# Designing an antibody against KaiB

The target is the bacterial circadian clock protein KaiB.

Target sequence: MQSQEKFRLKLYVTDHTLRSRQALVQLQRLCEEQFPNLYELEVVDVLEHPAEARAQRILATPTVVRELPHPIRRIIGDLADVDKVLAGLALHPETKDRGK

Starting antibody Fv, with each chain numbered sequentially: VH: QVKLVESGGGVVQPGRSLRLSCEASGFREFYYYIHWVRQAPGKGLEWVAVIQNVLGLKYYADSVKGRFTISRDNSKNTVFMQMDSLRAEDTAVYYCHRTRNPNSPEGEYWGQGTLVTVSS VL: DIQMTQSPSTLSASVGDRVTITCRASQSIDNSLAWYQQKAGKAPKLLIYKASSLASGVPSRFSGSGSETDFTLTISSLQPDDVATYYCQQTDRPPHTFGQGTKVEIK

In silico complex, binder last:
Amino acid sequence: MQSQEKFRLKLYVTDHTLRSRQALVQLQRLCEEQFPNLYELEVVDVLEHPAEARAQRILATPTVVRELPHPIRRIIGDLADVDKVLAGLALHPETKDRGK
Amino acid sequence: QVKLVESGGGVVQPGRSLRLSCEASGFREFYYYIHWVRQAPGKGLEWVAVIQNVLGLKYYADSVKGRFTISRDNSKNTVFMQMDSLRAEDTAVYYCHRTRNPNSPEGEYWGQGTLVTVSS
Amino acid sequence: DIQMTQSPSTLSASVGDRVTITCRASQSIDNSLAWYQQKAGKAPKLLIYKASSLASGVPSRFSGSGSETDFTLTISSLQPDDVATYYCQQTDRPPHTFGQGTKVEIK
């Protein structure tokens, strides 16, 4: 079996608040349910990395950025609506393994 | 200052149990993975198990599956590995290894290891 | 499981020599390959991640290359401080298997 290219995602948050943890749980659960082993996720605290947040034009948190594949996609705010997140980040479940 | 400290190693007879602990301090991240990696005396590194701190996802090497259980406490400062039905081939130094991303171990930290000896 | 095979098992070279260690995966792992250095009695230390990215604080004489199944760690000019055992690890999917190691010695 050949390794597949992985989505590369960054979740931008402000500090380690309950809102930040909820966003992470929502995003991680979506990724594990839809794309097990097919994603990389990094969490960026904008207070610890302000230069990166400015360079990526992060205007609000939480913000999810899909860095790979190109082009870059992003979605701001509530991550609870799975279909909205999938559409906004152009993430598609793997279809070639649907029947096994 | 960040630190990982393993404990709970010791000498036990085959068939017995031990519980290892990996205590973390000084870390700021709330998204991370804790791996157990072992090294038998004079041998290479062997990946054993991992737990993800958010969803509690767990994976095990086939050599320990069904005998070892990885878990964490409610404080999320400590990860445990319960090792049941120990065998001579489980003799090793057990390292705790923290990563922020399973696919890219950048920003990793290692403990200094705890020795488990299984002998009659 | 993905098997990782390193070559050579032991390597002796002189200070200043170019040293090359190879690692082969039994299945494609894209670029999800890490290299570690381990000195006697110490925990391993990350050198390279994602096949070619140098970890923080690692001297630039270390480099990594390769993709899919064939990977190489290169030390451009071997130093006495580089005496150690080197391991590759696939990080694509669990179990995150290691290669068997390459012991590097100075002649």

All structures and outcomes here come from computation, and no affinity has been measured.

## 1. Light chain, position 32

Problem: Light Ser32, in CDR-L1, has no stable contact with KaiB. Would mutating Ser32 to Tyr be a predicted upgrade for binding?

Solution: Yes, an upgrade, and this candidate becomes the incumbent. Tyr32 packs against target Lys6 and Glu40 and hydrogen-bonds to the latter. Its longer side chain probably spans a gap that serine cannot.

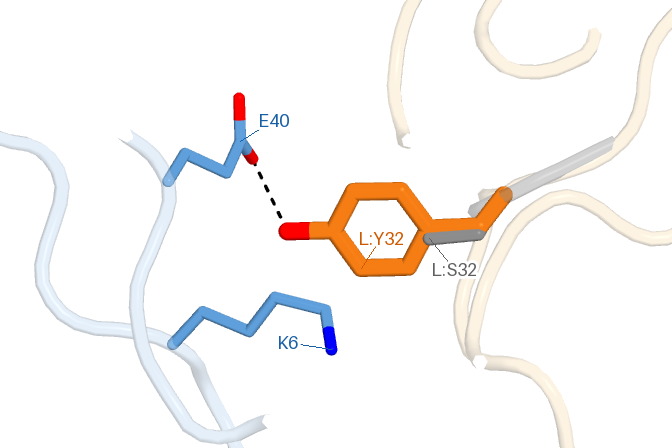
Light Ser32 to Tyr beside target Lys6 and Glu40, with the old side chain gray, the new one orange and target residues blue. Here and below, any dashes link polar atoms that lie close in one sampled model; the text goes by what most predictions agree on, which may be fewer bonds.

## 2. Heavy 57 and 101, light 92

Problem: This candidate combines heavy Leu57 to Gly, heavy Asn101 to Ile and light Asp92 to Ile. Leu57 rests on target Glu32, Asn101 grazes target Glu40 and Leu41, and Asp92 forms a salt bridge and backbone hydrogen bond with target Lys6. Is predicted binding weaker than the incumbent's, or stronger?

Solution: Much weaker, most likely. No reliable binding pose emerges. Losing Asp92's charge or Leu57's packing could matter, but the mutations cannot be separated.

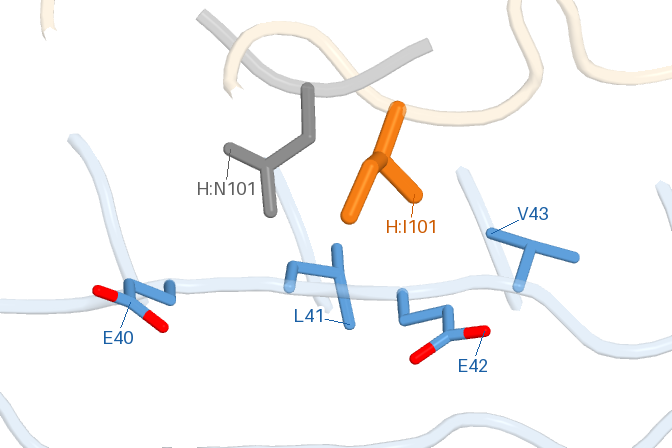
Heavy Asn101 to Ile, with target Glu40, Leu41, Glu42 and Val43.

## 3. Heavy chain, position 101

Problem: Heavy Asn101, in CDR-H3, only brushes target Glu40 and Leu41. Does Asn101 to Gly favor or disfavor modelled binding?

Solution: It disfavors it. Gly101 makes no lasting contact, and neighboring heavy Arg100 loses its salt bridge to target Glu42. Glycine may loosen the loop.

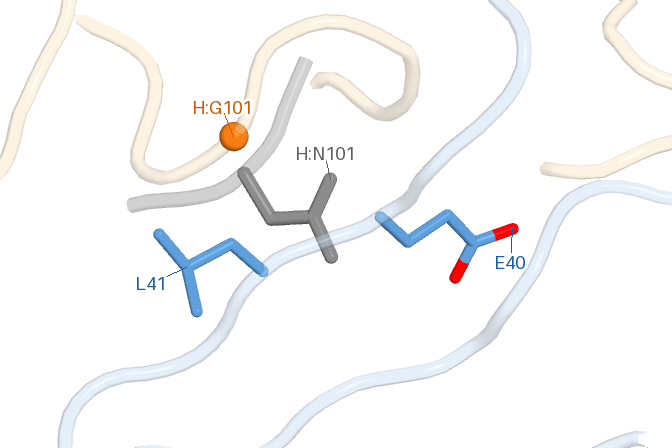
Heavy Asn101 to Gly, with target Glu40 and Leu41.

## 4. Heavy chain, position 103

Problem: Heavy Asn103, in CDR-H3, lies against target Lys6 and Glu40. Is Asn103 to Asp predicted to be affinity-enhancing, affinity-reducing or affinity-neutral?

Solution: Affinity-reducing. Asp103 keeps the packing and adds a salt bridge to Lys6. However, it puts a negative charge beside Glu40, which may cost more than the bridge earns.

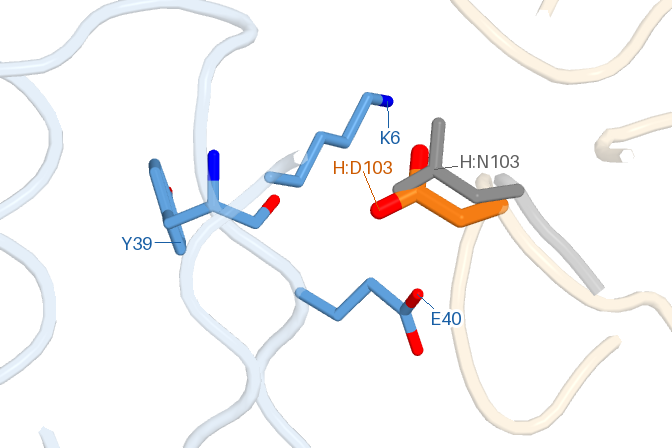
Heavy Asn103 to Asp, with target Lys6, Tyr39 and Glu40.

## 5. Light chain, position 28

Problem: Light Ser28, in CDR-L1, touches target Gln2 and hydrogen-bonds to the backbone of target Ser3. What happens to predicted binding with Ser28 to Ile?

Solution: It likely stays put, so the incumbent remains. Ile28 packs against both residues without the hydrogen bond, apparently an even trade at KaiB's N-terminus.

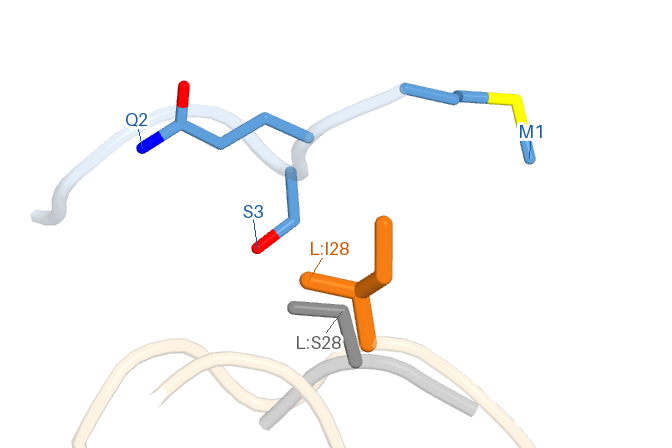
Light Ser28 to Ile, with target Met1, Gln2 and Ser3.

## 6. Heavy chain, position 30

Problem: Heavy Phe30, in CDR-H1, nestles among target Val13, His16, Ser20, Leu24 and Val43. Suppose we swap Phe30 to Glu. Is that a predicted upgrade?

Solution: No, a large downgrade. Glu30 touches only His16, hydrogen-bonding to it, while heavy Arg28 loses its backbone hydrogen bond to that residue. A carboxylate is probably a poor substitute for a ring on this largely hydrophobic patch.

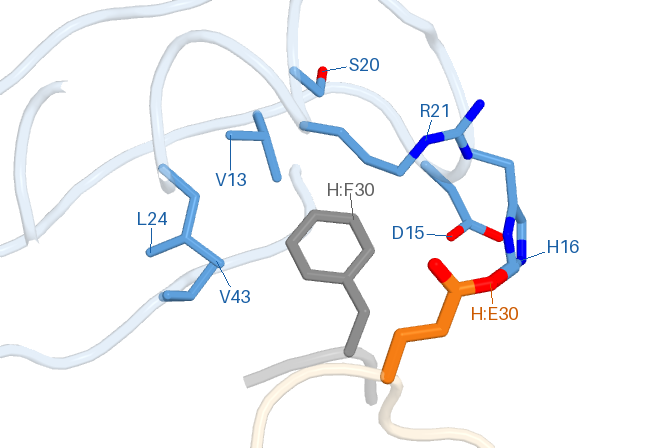
Heavy Phe30 to Glu, with target residues including Val13, His16, Leu24 and Val43.

## 7. Heavy chain, position 31

Problem: Heavy Tyr31, also in CDR-H1, contacts target Leu24, Gln28, Leu41 and Val43. Would the Tyr31 to Asn variant be expected to bind more weakly or more strongly?

Solution: More strongly, most likely, making it the new incumbent. Asn31 keeps only Leu24 and Val43. In CDR-H2, heavy Leu57 reaches target Gln28 and heavy Tyr59 hydrogen-bonds to target Glu32, while some packing on target Gln2, Lys6 and Glu40 disappears. The contacts don't clearly explain the gain, though a smaller residue may let the heavy chain settle differently.

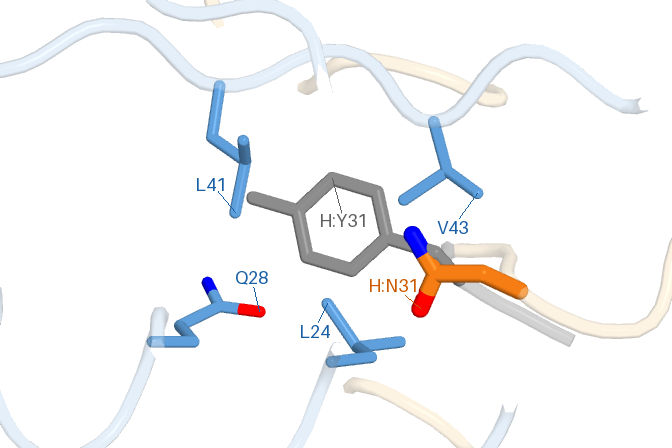
Heavy Tyr31 to Asn, with target Leu24, Gln28, Leu41 and Val43.

## 8. Heavy 29, 100 and 103

Problem: The mutations are heavy Glu29 to Pro, Arg100 to Lys and Asn103 to Ser. Glu29 grazes target His16, Arg100 forms a salt bridge with target Glu42, and Asn103 leans on target Glu40. Does the set favor or disfavor predicted binding?

Solution: It favors it, and all three carry forward. Pro29 still grazes His16, Lys100 gives up the salt bridge, and Ser103 packs against target Lys6 and Glu40, hydrogen-bonding to Glu40. Heavy Asn31 trades its contact with target Val43 for a hydrogen bond to the target Leu41 backbone. Heavy Phe30 shifts from target Ser20 and Leu24 toward Asp45, and heavy Gln52 meets target Gln28. The new hydrogen bonds may help, but no single mutation can take the credit.

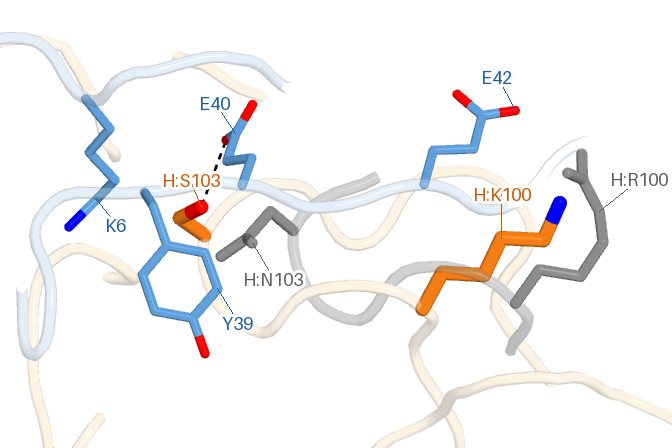
Heavy Asn103 to Ser and Arg100 to Lys, with target Lys6, Tyr39, Glu40 and Glu42.

## 9. Heavy 56 and 101, light 30

Problem: Take heavy Gly56 to Asp, heavy Asn101 to Thr and light Asp30 to Ser. Gly56 has no stable contact, and Asp30 touches target Gln4. Asn101 now packs against target Glu40 and hydrogen-bonds to the target Leu41 backbone. Is the predicted effect affinity-enhancing, affinity-reducing or affinity-neutral?

Solution: Affinity-reducing. Asp56 finds no partner, while Thr101 and Ser30 merely skim KaiB. Heavy Ser103 moves its hydrogen bond from target Glu40 to Lys6, and heavy Leu55 leaves target Glu32. The lost backbone bond is a plausible cause, though this candidate doesn't isolate it.

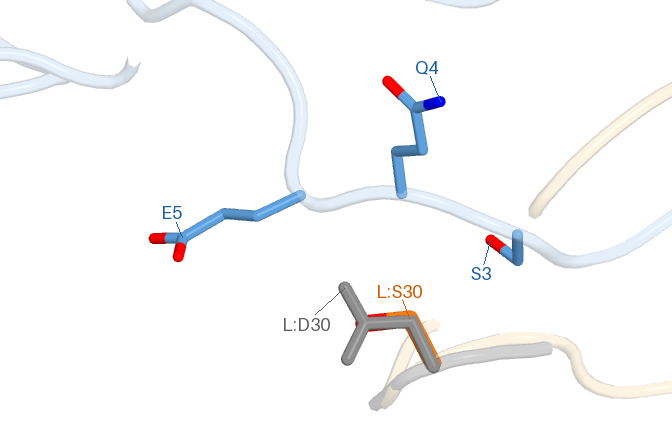
Light Asp30 to Ser, with target Ser3, Gln4 and Glu5.

## 10. Heavy chain, position 101

Problem: What happens to predicted binding with heavy Asn101 to Thr alone, at the residue that meets target Glu40 and the Leu41 backbone?

Solution: It likely goes down. Thr101 only brushes target Glu40, Leu41 and Glu42, and heavy Ser103 again switches from Glu40 to target Lys6. Threonine's short, branched side chain probably cannot reach the strand backbone as asparagine's amide does.

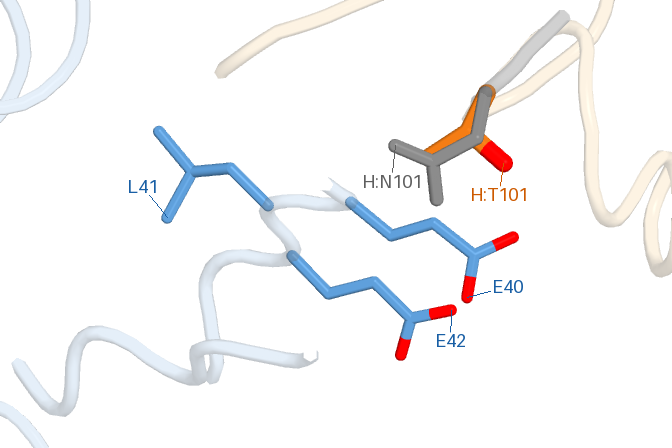
Heavy Asn101 to Thr, with target Glu40, Leu41 and Glu42.

## 11. Light chain, position 30

Problem: Light Asp30, in CDR-L1, rests against target Gln4. Would Asp30 to Ser alone be a predicted upgrade?

Solution: No, more of a wash, and Asp30 stays. Ser30 hardly reaches Gln4, suggesting this contact contributes little. That also points to the heavy chain mutations as the trouble in candidate 9.

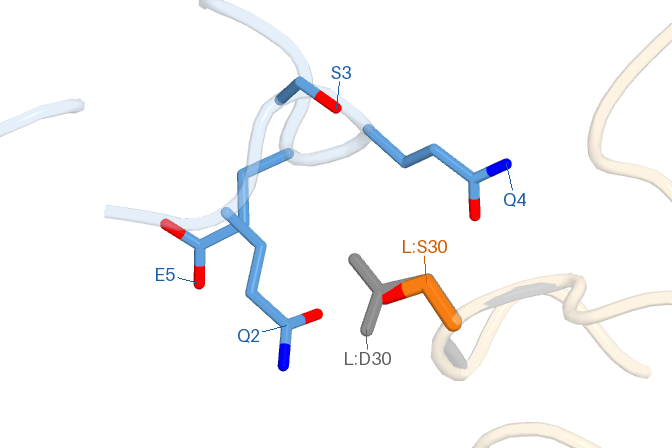
Light Asp30 to Ser, with target Gln2, Ser3, Gln4 and Glu5.

## 12. Heavy 56 and 102, light 91

Problem: This candidate carries heavy Gly56 to Asp, heavy Pro102 to Leu and light Thr91 to Leu. None of the old residues holds a contact with KaiB. Should we expect weaker or stronger binding?

Solution: Weaker, most likely. Leu102 grazes target Asn37, the other two stay out of contact, and light Arg93 loses its packing on Asn37. The contacts explain little, though replacing glycine or proline can alter loop shape.

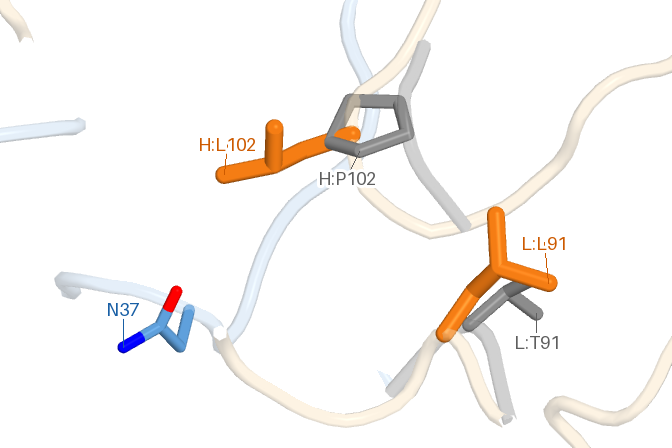
Heavy Pro102 to Leu and light Thr91 to Leu, with target Asn37.

## 13. Light chain, position 94

Problem: Light Pro94, in CDR-L3, just brushes target Asn37. Does Pro94 to Arg favor or disfavor computed binding?

Solution: It strongly disfavors it. Arg94 forms a salt bridge with target Glu32 and a hydrogen bond to Asn37, and the heavy chain gains hydrogen bonds to target Gln28 and Glu32. But heavy Asn31 loses its bond to the target Leu41 backbone, and heavy Val54 and Leu55 lose packing on the helix. Proline may hold a loop shape that the wider interface needs.

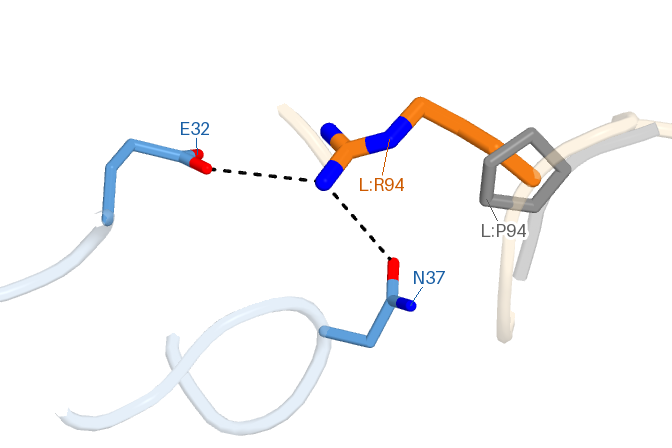
Light Pro94 to Arg, with target Glu32 and Asn37.

## 14. Heavy 104, light 55 and 94

Problem: Consider heavy Ser104 to Asn, light Ala55 to Glu and light Pro94 to Arg. Ser104 grazes target Glu40, Ala55 has no stable contact, and Pro94 grazes target Asn37. Is the set predicted to enhance affinity, reduce it or leave it unchanged?

Solution: It reduces it sharply. Asn104 and Glu55 add no firm contact, while Arg94 hydrogen-bonds to Asn37. Heavy Asn31 and Ser103 lose their hydrogen bonds to target Leu41 and Glu40, respectively. Given candidate 13, Arg94 is the likeliest cause.

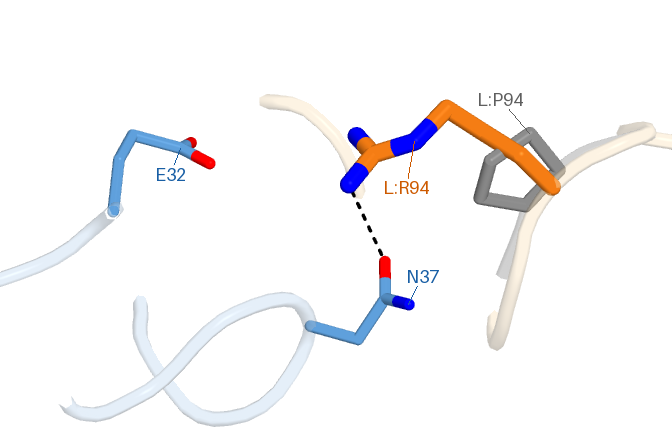
Light Pro94 to Arg, with target Glu32 and Asn37.

## 15. Heavy 29, 31 and 103

Problem: Heavy Pro29 to Glu, Asn31 to Tyr and Ser103 to Asn restore starting residues. Pro29 grazes target His16, Asn31 contacts target Leu24 and the Leu41 backbone, and Ser103 touches target Lys6 and hydrogen-bonds to Glu40. What happens to predicted binding?

Solution: It likely goes down. Glu29 still grazes His16, and Tyr31 regains its broad packing, but neither Tyr31 nor Asn103 keeps its predecessor's hydrogen bond. Heavy Asn101 and light Tyr32 bond to Glu40 instead, while heavy Val54 and Leu55 lose helix contacts. This fits candidates 7 and 8, without singling out one mutation.

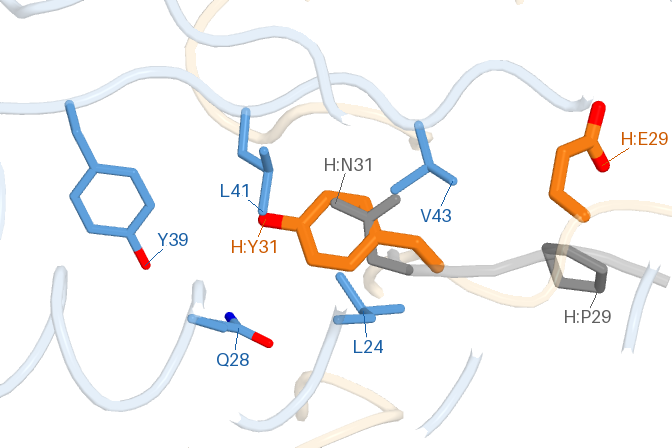
Heavy Asn31 to Tyr and Pro29 to Glu, with target Leu24, Gln28, Tyr39, Leu41 and Val43.

## The final design

Candidate 8 is the overall best, with a confident modelled interface and far better predicted binding than the start. It carries light Ser32 to Tyr, plus heavy Glu29 to Pro, Tyr31 to Asn, Arg100 to Lys and Asn103 to Ser.

Final sequence: VH: QVKLVESGGGVVQPGRSLRLSCEASGFRPFNYYIHWVRQAPGKGLEWVAVIQNVLGLKYYADSVKGRFTISRDNSKNTVFMQMDSLRAEDTAVYYCHRTKNPSSPEGEYWGQGTLVTVSS VL: DIQMTQSPSTLSASVGDRVTITCRASQSIDNYLAWYQQKAGKAPKLLIYKASSLASGVPSRFSGSGSETDFTLTISSLQPDDVATYYCQQTDRPPHTFGQGTKVEIK

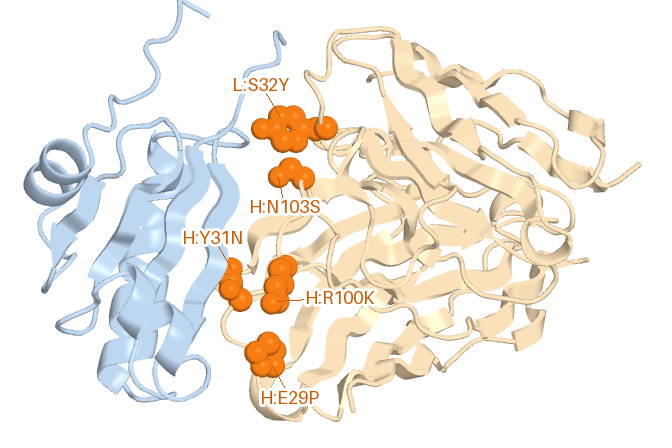
The final complex, with KaiB pale blue, the antibody pale orange and side chains that differ from the start as orange spheres.

## What KaiB wants from a binder

The predictions favor an aromatic ring at heavy 30, against target Val13, His16 and Val43. Along the target strand, they favor compact, neutral polar residues: heavy Asn31 and Asn101 bonding to the Leu41 backbone, and heavy Ser103 to Glu40. Light Tyr32 suits target Lys6.

The best model also keeps heavy Val54, Leu55 and Leu57 on the target helix from Leu24 to Glu32. It pairs light Asp92 with target Lys6 and light Lys50 with target Glu40, though none of these was tested alone. Light 28 and 30 appear tolerant.

The predictions disfavor acidic residues at heavy 30 and 103, glycine or threonine at heavy 101, and arginine in place of light Pro94. A new salt bridge is not enough here if it comes with a nearby like charge or a disturbed interface.